Side-Chain Changes in a Nanobody Facing the Bacterial Protein TehB

The target was the tellurite resistance protein TehB from Pseudomonadota, in a sequence that may be only one domain of it. The binder was a nanobody, a single antibody domain that grips mainly through three loops, CDR1, CDR2 and CDR3. Both chains are numbered sequentially from their first residue. All structures and all effects on binding given here were computed by prediction models; none was measured in a laboratory.

Target: MFLQAETIPGLIDNMQRCTKPGGYNLIVAAMNTEDYPCNVGFPFAFKNRELSGYYAGWEQLKYNEDVGELHRTDAQGNRIKLRFATLLARKPA

Starting design: EVQLVESGGGLVQAGGSLRLSCVASGITDRDSLMAWYRQPPGNERDWVATIRNGKTTYADSVKGRFTVSRDNAKNTLYLQMNSLEPEDTATYYCWDFGLQIWGQGTLVTVSS

Predicted complex (target, then binder):
Amino acid sequence: MFLQAETIPGLIDNMQRCTKPGGYNLIVAAMNTEDYPCNVGFPFAFKNRELSGYYAGWEQLKYNEDVGELHRTDAQGNRIKLRFATLLARKPA
Amino acid sequence: EVQLVESGGGLVQAGGSLRLSCVASGITDRDSLMAWYRQPPGNERDWVATIRNGKTTYADSVKGRFTVSRDNAKNTLYLQMNSLEPEDTATYYCWDFGLQIWGQGTLVTVSS
């Protein structure tokens, strides 16, 4: 399954449209950032603040880009670290 | 039939400026989320900036150099690009969440 970058705005919009006023979206997604580049072949990864930007106008109860670890290791044997965008947002009434 | 049409691209030297426009050819939702993306040669389409109701968000690589704005009376989304660098070379696309359509793109080439 391959998600092209150009399909992501449509996917987010569909999630937003399908949410009732006052309802919530919860998203956790891998990021590709300058300090933690994503080299693990994920079909898509968000840039800094990209996901938060898609939810402009929603009440963003939680948004962070904290560093997490994959269970995979790099060529040097270190656990692979990525930032993850975590968003909890409530649709305006 | 509603279309988004990007324009304003061209060849510019590093350090220069360009202003891109994205014009909607029909009725649009003035509260919709709109965004600019770019696709560098041989690469995937990349998010640049988002705007809704005057709230703007920018990718780190363009923050401070690019400004997105919207003129609802003209159904036009703008991207002012200053201090252009060769790494900004790409086809620039707009997206309107309310219309769920892409424009055809406008090519920006930044020479050193």

The site poses a mixed chemical problem. Pro9, Ile12 and Tyr54 of the target offer greasy or aromatic surface, and Gly53, Ala56 and Gly57 offer little side chain to hold. Around them stand charged residues: Asp13, Arg17, Lys47, Arg49 and Glu50. A binder must cover the first kind without stranding the second. In the starting model, Leu33, Trp95 and Phe97 of the nanobody lay on the greasy part, while Asp46 and Asp60 paired with Lys47 and Arg49.

Trial 1 joined two changes in CDR2, Thr57 to Ile and Tyr58 to Leu. Thr57 had rested on the target's Arg49 and Gly53, and Tyr58 had made a hydrogen bond to Arg49 through its backbone. With both introduced, the predicted verdict for binding was improvement, and the pair entered the parent. Ile57 now lay on Gly53 and Ala56, Leu58 kept the backbone bond, and the modelled pose shifted, with binder Glu44 forming a salt bridge to Lys47. A nonpolar side chain probably suited the small residues beneath position 57, though the two changes were not separated.

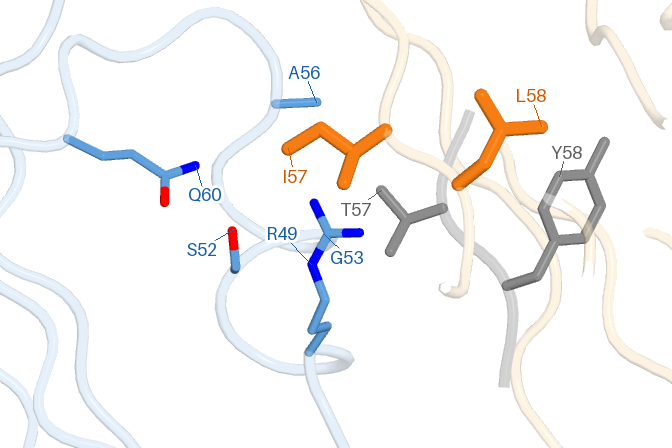
Thr57 to Ile and Tyr58 to Leu near the target's Arg49, Gly53 and Ala56, with the old side chains in gray, the new ones in orange and the target's residues in blue. Only one of the repeated predictions is pictured each time, with dashes for its possible hydrogen bonds; some don't hold up in repeat predictions, and the text doesn't count them.

Trial 2 made the change Gly98 to Arg in CDR3. Gly98, with no side chain, had scarcely met the target's Asp13 and Arg17. With Arg98 applied, binding to the target was presumably enhanced, and the change was kept. Arg98 formed a salt bridge with Asp13 and lay against Arg17, despite sharing its positive charge. The likely gain was reach, where glycine had offered none.

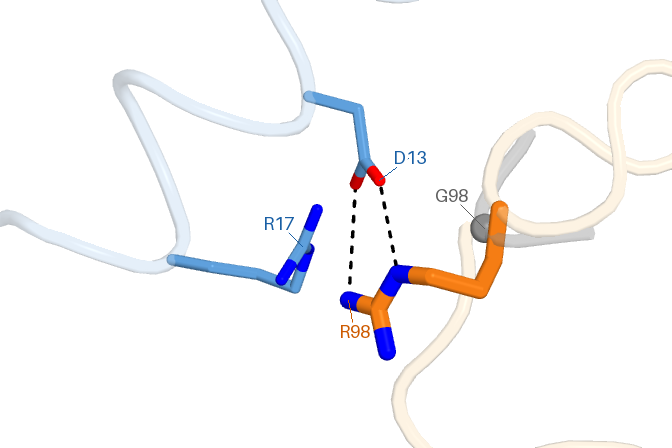
Gly98 to Arg beside the target's Asp13 and Arg17.

Trial 3 made the change Thr50 to Ala in CDR2. Thr50 had touched the target's Gly53 and, through its side chain, hydrogen-bonded to that residue's backbone. In the Ala50 variant, the bond with the target was predicted to be stronger than in the parent, so alanine stayed. Ala50 still lay on Gly53 but lost the hydrogen bond, while binder Asp60 gained hydrogen bonds to Asn48. Perhaps a small, nonpolar side chain simply suited this spot better.

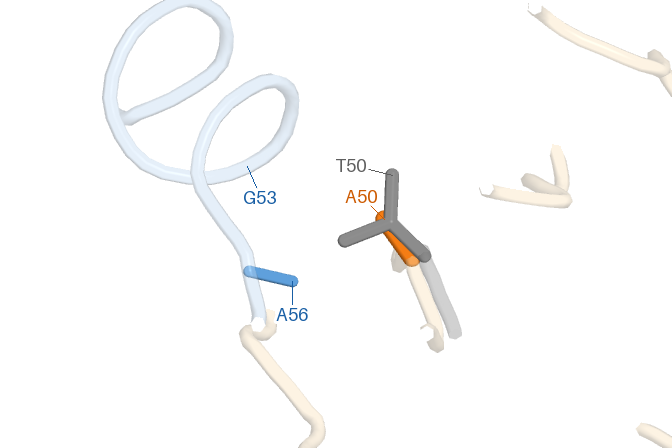
Thr50 to Ala near the target's Gly53 and Ala56.

Trial 4 made the change Arg30 to Ser in CDR1, where Arg30 had no steady contact with the target. The reading on this change was probably no real difference in affinity, and the parent kept Arg30. Ser30 had no steady contact either, which fits a position outside the modelled interface.

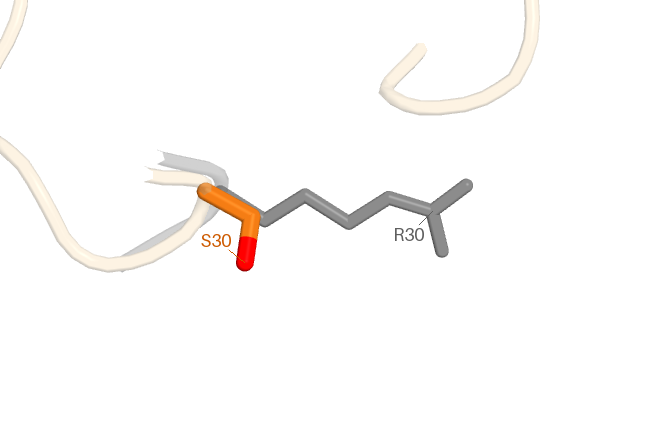
Arg30 to Ser, with no target residue close enough to be drawn.

Trial 5 joined Leu33 to Tyr in CDR1 with Arg52 to Tyr in CDR2. Leu33 had covered the target's Tyr54. Arg52 had hydrogen-bonded through its side chain to Gln16 and to the backbone of Tyr54 and Ala56, and lay on Ala56. With the two tyrosines introduced, the models showed much looser binding, and the parent stood. The variant's placement was too uncertain for its contacts to be read. Tyrosine carries no charge and is bulkier than leucine, but the pair left open which change did the harm.

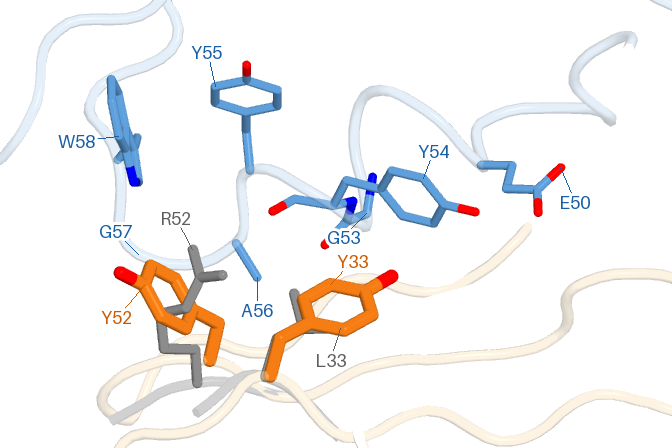
Leu33 to Tyr and Arg52 to Tyr, laid onto the earlier design's pose, near the target's Tyr54, Ala56 and Gly57.

Trial 6 changed CDR1 alone, Leu33 to Asn, at the residue that covered the target's Tyr54. If Asn33 was introduced, the predicted verdict for binding was severe impairment, and Leu33 remained. No trustworthy arrangement emerged from which to read new contacts. Asparagine's polar amide was probably a poor exchange for a greasy side chain against an aromatic ring.

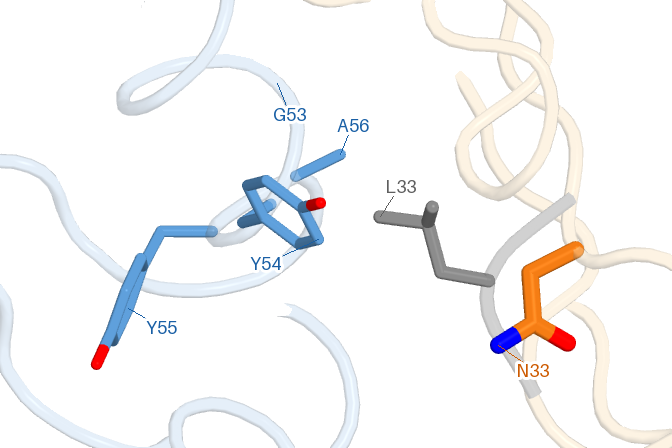
Leu33 to Asn near the target's Gly53, Tyr54 and Ala56.

Trial 7 joined two changes in CDR3, Phe97 to Leu and Arg98 to Ser. Phe97 had spread over the target's Pro9, Ile12, Asp13, Gln16 and Tyr54, while Arg98 had paired with Asp13 and lain on Arg17. With both applied, binding was presumably reduced, plainly though not drastically, and neither was kept. Leu97 held only Pro9, Asp13 and Tyr54, and Ser98 hardly met Asp13. Two smaller side chains probably covered too little, but their shares cannot be told apart.

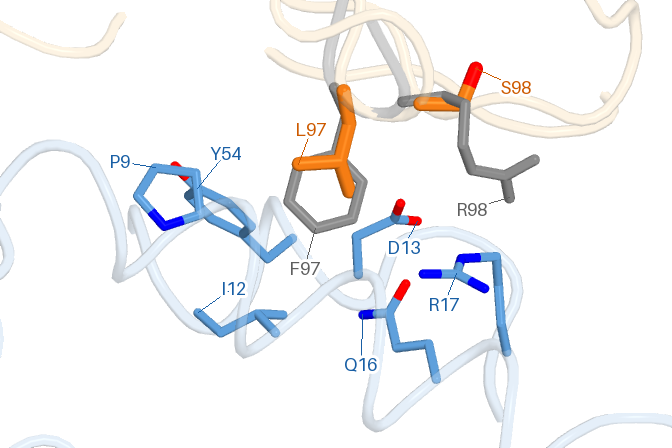
Phe97 to Leu and Arg98 to Ser near the target's Pro9, Ile12, Asp13 and Arg17.

Trial 8 joined Ala50 to Gln and Ile57 to Ser in CDR2 with Trp95 to Ile in CDR3. Ala50 had lain on the target's Gly53, Ile57 on Ser52, Gly53 and Ala56, and Trp95 on Pro9 and Tyr54. In this triple variant, the bond with the target was predicted to be far weaker than in the parent, which was retained. The model settled on no dependable pose. The set put polar groups at two snug positions and removed an aromatic ring, any of which might have hurt.

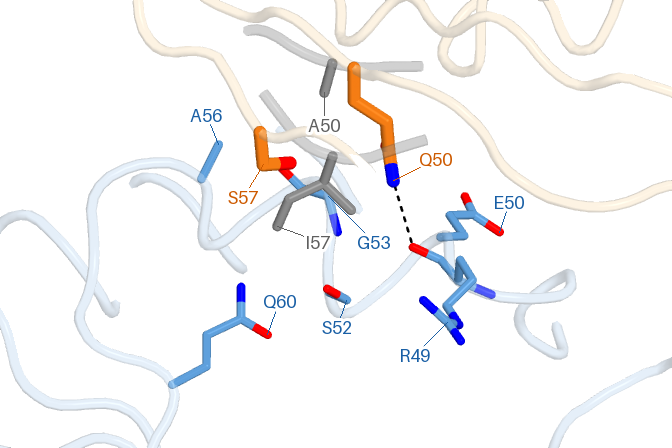
Ala50 to Gln and Ile57 to Ser near the target's Ser52, Gly53 and Ala56.

Trial 9 joined Leu33 to Val in CDR1, Ile57 to Val in CDR2 and Phe97 to Met in CDR3. Leu33 had lain on the target's Tyr54, Ile57 on Ser52, Gly53 and Ala56, and Phe97 on Pro9, Ile12, Asp13, Gln16 and Tyr54. The reading on this trio was probably a gain in affinity, and all three were carried forward. Both valines kept their predecessors' contacts; Met97 kept Ile12, Asp13 and Tyr54 but let go of Pro9 and Gln16. These contacts do not explain the gain, which belongs to the trio as a whole. All three side chains did remain nonpolar.

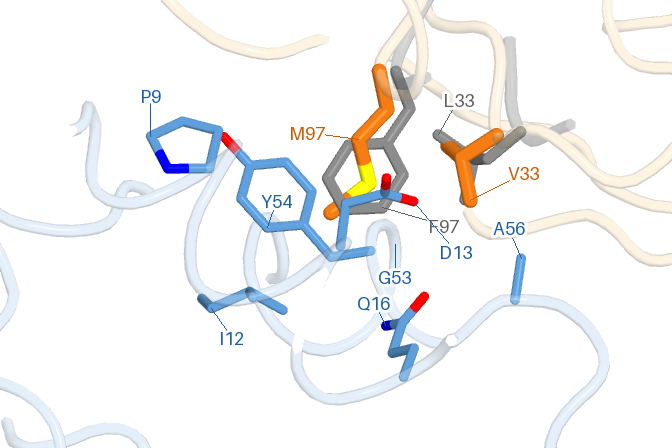
Leu33 to Val and Phe97 to Met near the target's Ile12, Asp13 and Tyr54.

Trial 10 joined Val57 to Ile and Leu58 to Gln in CDR2 with Arg98 to Lys in CDR3. Val57 had covered the target's Ser52, Gly53 and Ala56, Leu58 had only grazed Arg49, and Arg98 had paired with Asp13 beside Arg17. With the three introduced, the models showed steady binding, so the parent was unchanged. Ile57 touched the same residues, Gln58 still grazed Arg49, and Lys98 made only slight contact with Asp13 and Arg17. The greasy contact at 57 survived, which may be why little was lost.

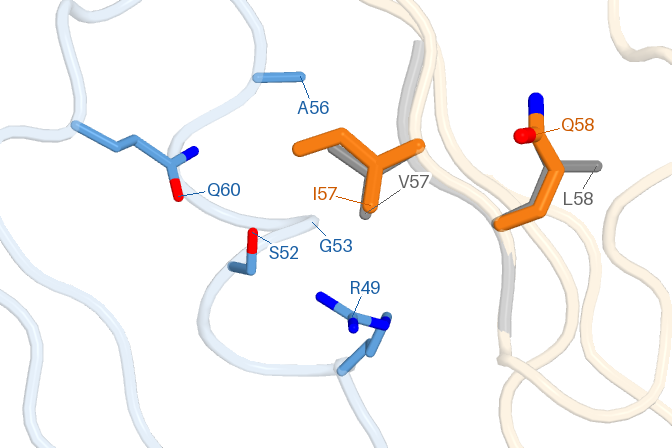
Val57 to Ile and Leu58 to Gln near the target's Arg49, Gly53 and Ala56.

Trial 11 joined Arg52 to Lys in CDR2 with Met97 to Ile and Gln100 to Val in CDR3. Arg52 had hydrogen-bonded to the target's Gln16 and to the backbone of Ala56, Met97 had lain on Ile12, Asp13 and Tyr54, and Gln100 had hydrogen-bonded to Thr7 and touched Pro9. If all three were introduced, the predicted verdict for binding was heavy impairment, and none was kept. Lys52 touched only Ala56, Ile97 exchanged Ile12 for Pro9, and Val100 found no steady partner. The lost hydrogen bonds offer a likely reason, with no single change to blame.

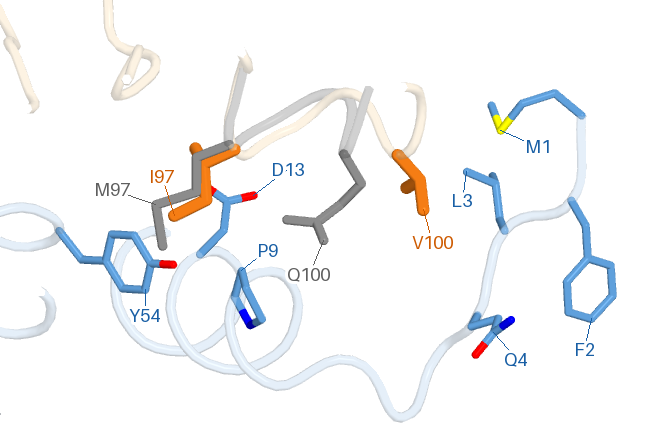
Met97 to Ile and Gln100 to Val near the target's Pro9, Asp13 and Tyr54.

Trial 12 joined Val33 to Asn in CDR1 with Val57 to Pro and Leu58 to Met in CDR2. Val33 had lain on the target's Tyr54, Val57 on Ser52, Gly53 and Ala56, and Leu58 had brushed Arg49. With these applied, binding was presumably much reduced, and the parent stood. Again the variant's contacts could not be read with confidence. Polar Asn33 probably contributed, having been costly alone in trial 6, but the part played by Pro57 remained open.

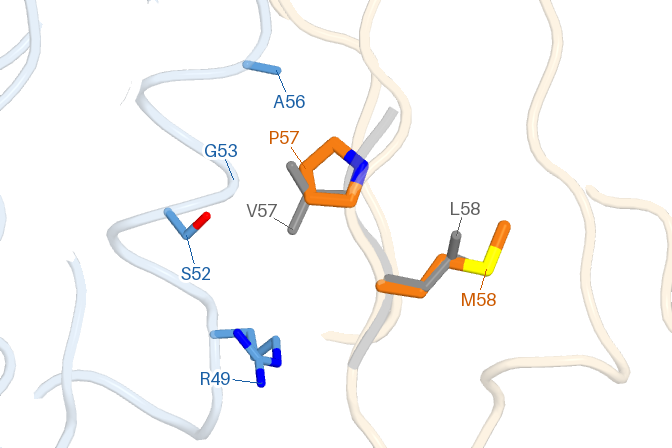
Val57 to Pro and Leu58 to Met, laid onto the earlier design's pose, near the target's Arg49, Gly53 and Ala56.

Trial 13 made the change Arg98 to Lys in CDR3 by itself. Arg98 had formed a salt bridge with the target's Asp13 and lain on Arg17. In the Lys98 variant, the bond with the target was predicted to be as strong as in the parent, which kept arginine. Lys98 still lay on Arg17, but the salt bridge was gone from the model. That bridge therefore seemed to add little.

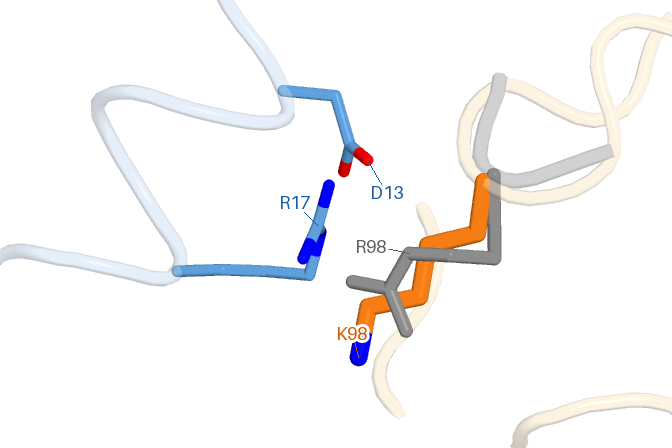
Arg98 to Lys beside the target's Asp13 and Arg17.

Trial 14 made the change Arg98 to Tyr at the same CDR3 position, again replacing the contacts with Asp13 and Arg17. The reading on this change was probably no real difference in affinity, and Arg98 stayed. Tyr98 also lay on the target's Arg17. Since tyrosine is uncharged, a sizeable side chain may matter more here than a positive charge.

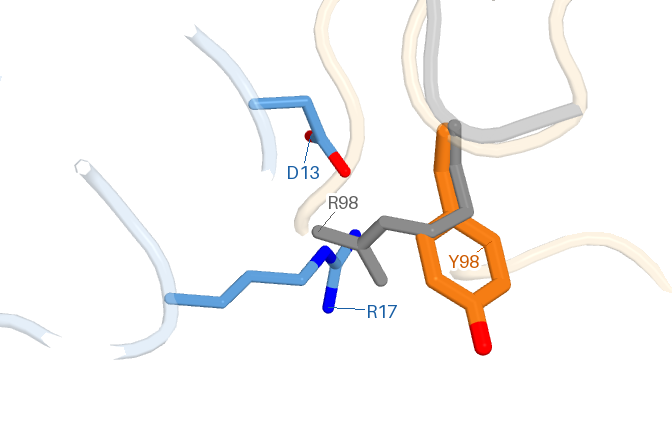
Arg98 to Tyr beside the target's Asp13 and Arg17.

Trial 15 made the change Arg52 to Tyr in CDR2 alone, at the residue hydrogen-bonded to the target's Gln16 and to the backbone of Ala56. With Tyr52 introduced, the models showed far looser binding, and Arg52 was retained. Tyr52 lay on Gly57 and made neither hydrogen bond, although neighbouring Val57 and Leu58 gained contacts with Arg49. Those gains evidently did not make up for what arginine had supplied.

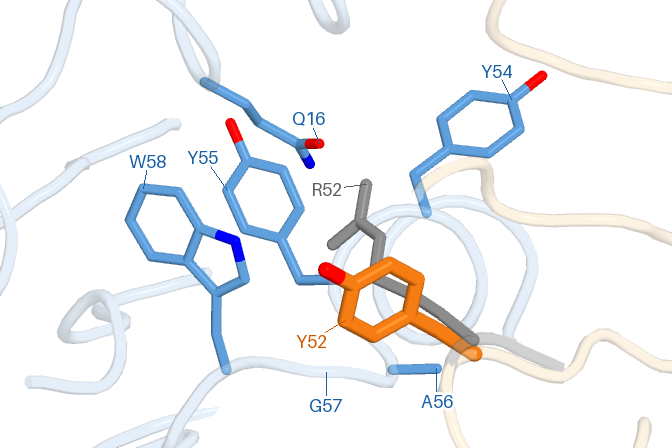
Arg52 to Tyr near the target's Gln16, Ala56 and Gly57.

Trial 16 made the change Leu58 to Phe in CDR2, where Leu58 had only grazed the target's Arg49. If Phe58 was introduced, the predicted verdict for binding was no change, and Leu58 stayed. Phe58 grazed Arg49 in the same way, so the larger ring probably found nothing new to cover.

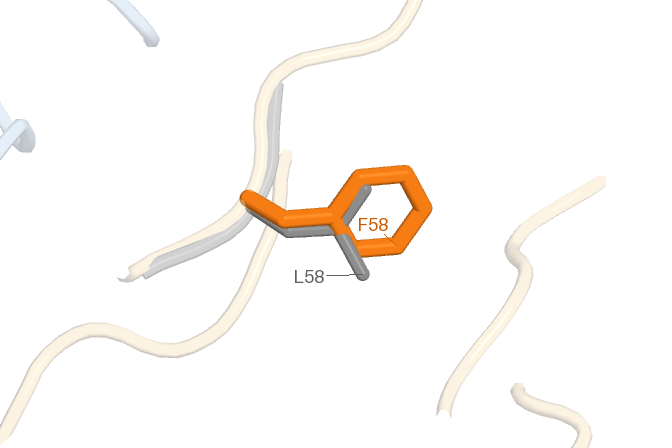
Leu58 to Phe, with no target residue close enough to be drawn.

Trial 17 joined Arg52 to Ser and Val57 to Trp in CDR2 with Arg98 to Asp in CDR3. Arg52 had held the target's Gln16 and Ala56, Val57 had covered Ser52, Gly53 and Ala56, and Arg98 had met Asp13 and Arg17. With all three applied, binding was presumably greatly reduced, and the parent stood. The pose itself differed: Ser52 hydrogen-bonded to the backbone of Arg49, Trp57 lay on Gly53 and Tyr54, and Asp98 paired with Arg49. Losing Arg52 was probably part of the cost, as in trial 15, but the other shares are unknown.

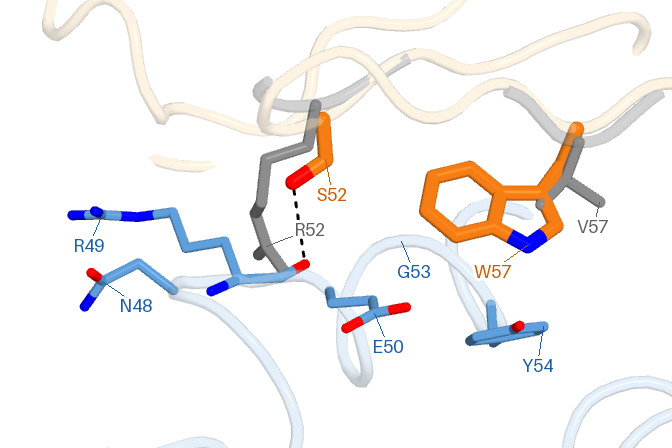
Arg52 to Ser and Val57 to Trp near the target's Arg49, Gly53 and Tyr54, with the old binder laid onto the new pose.

The best design was thus the parent set in trial 9, predicted to bind far better than the starting design. It carried Val33, Ala50, Val57, Leu58, Met97 and Arg98.

Final design: EVQLVESGGGLVQAGGSLRLSCVASGITDRDSVMAWYRQPPGNERDWVAAIRNGKTVLADSVKGRFTVSRDNAKNTLYLQMNSLEPEDTATYYCWDMRLQIWGQGTLVTVSS

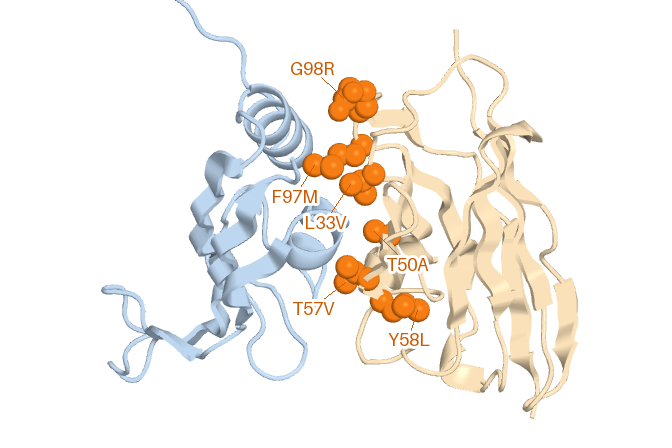
The whole final complex, with the target in pale blue, the binder in pale orange and the side chains that differ from the start as orange spheres.

What the predictions favor at this site begins with Arg52. Its side chain should reach the target's Gln16 and the backbone of Ala56; tyrosine failed there alone, and lysine and serine appeared only in failing combinations. Position 33 calls for a modest greasy side chain, leucine or valine, against Tyr54, and asparagine should be avoided. Position 57 favors isoleucine or valine over Gly53 and Ala56; serine, proline and tryptophan are doubtful, each having failed only in company. Position 50 favors alanine over threonine beside Gly53, with glutamine untested alone.

In CDR3, position 97 accepts phenylalanine or methionine near Ile12 and Tyr54, while leucine and isoleucine remain suspect rather than condemned. Position 98 favors a side chain with reach, and arginine, lysine and tyrosine serve about equally; serine and aspartate fared badly only alongside other changes. Trp95 and Gln100 are prudent to keep, though neither was tested singly. Positions 30 and 58 tolerate change and promise little. In the framework, Glu44 and Asp60 answer the positive charges of Lys47 and Arg49, and Tyr37 hydrogen-bonds to Glu50, so those partners are best left in place.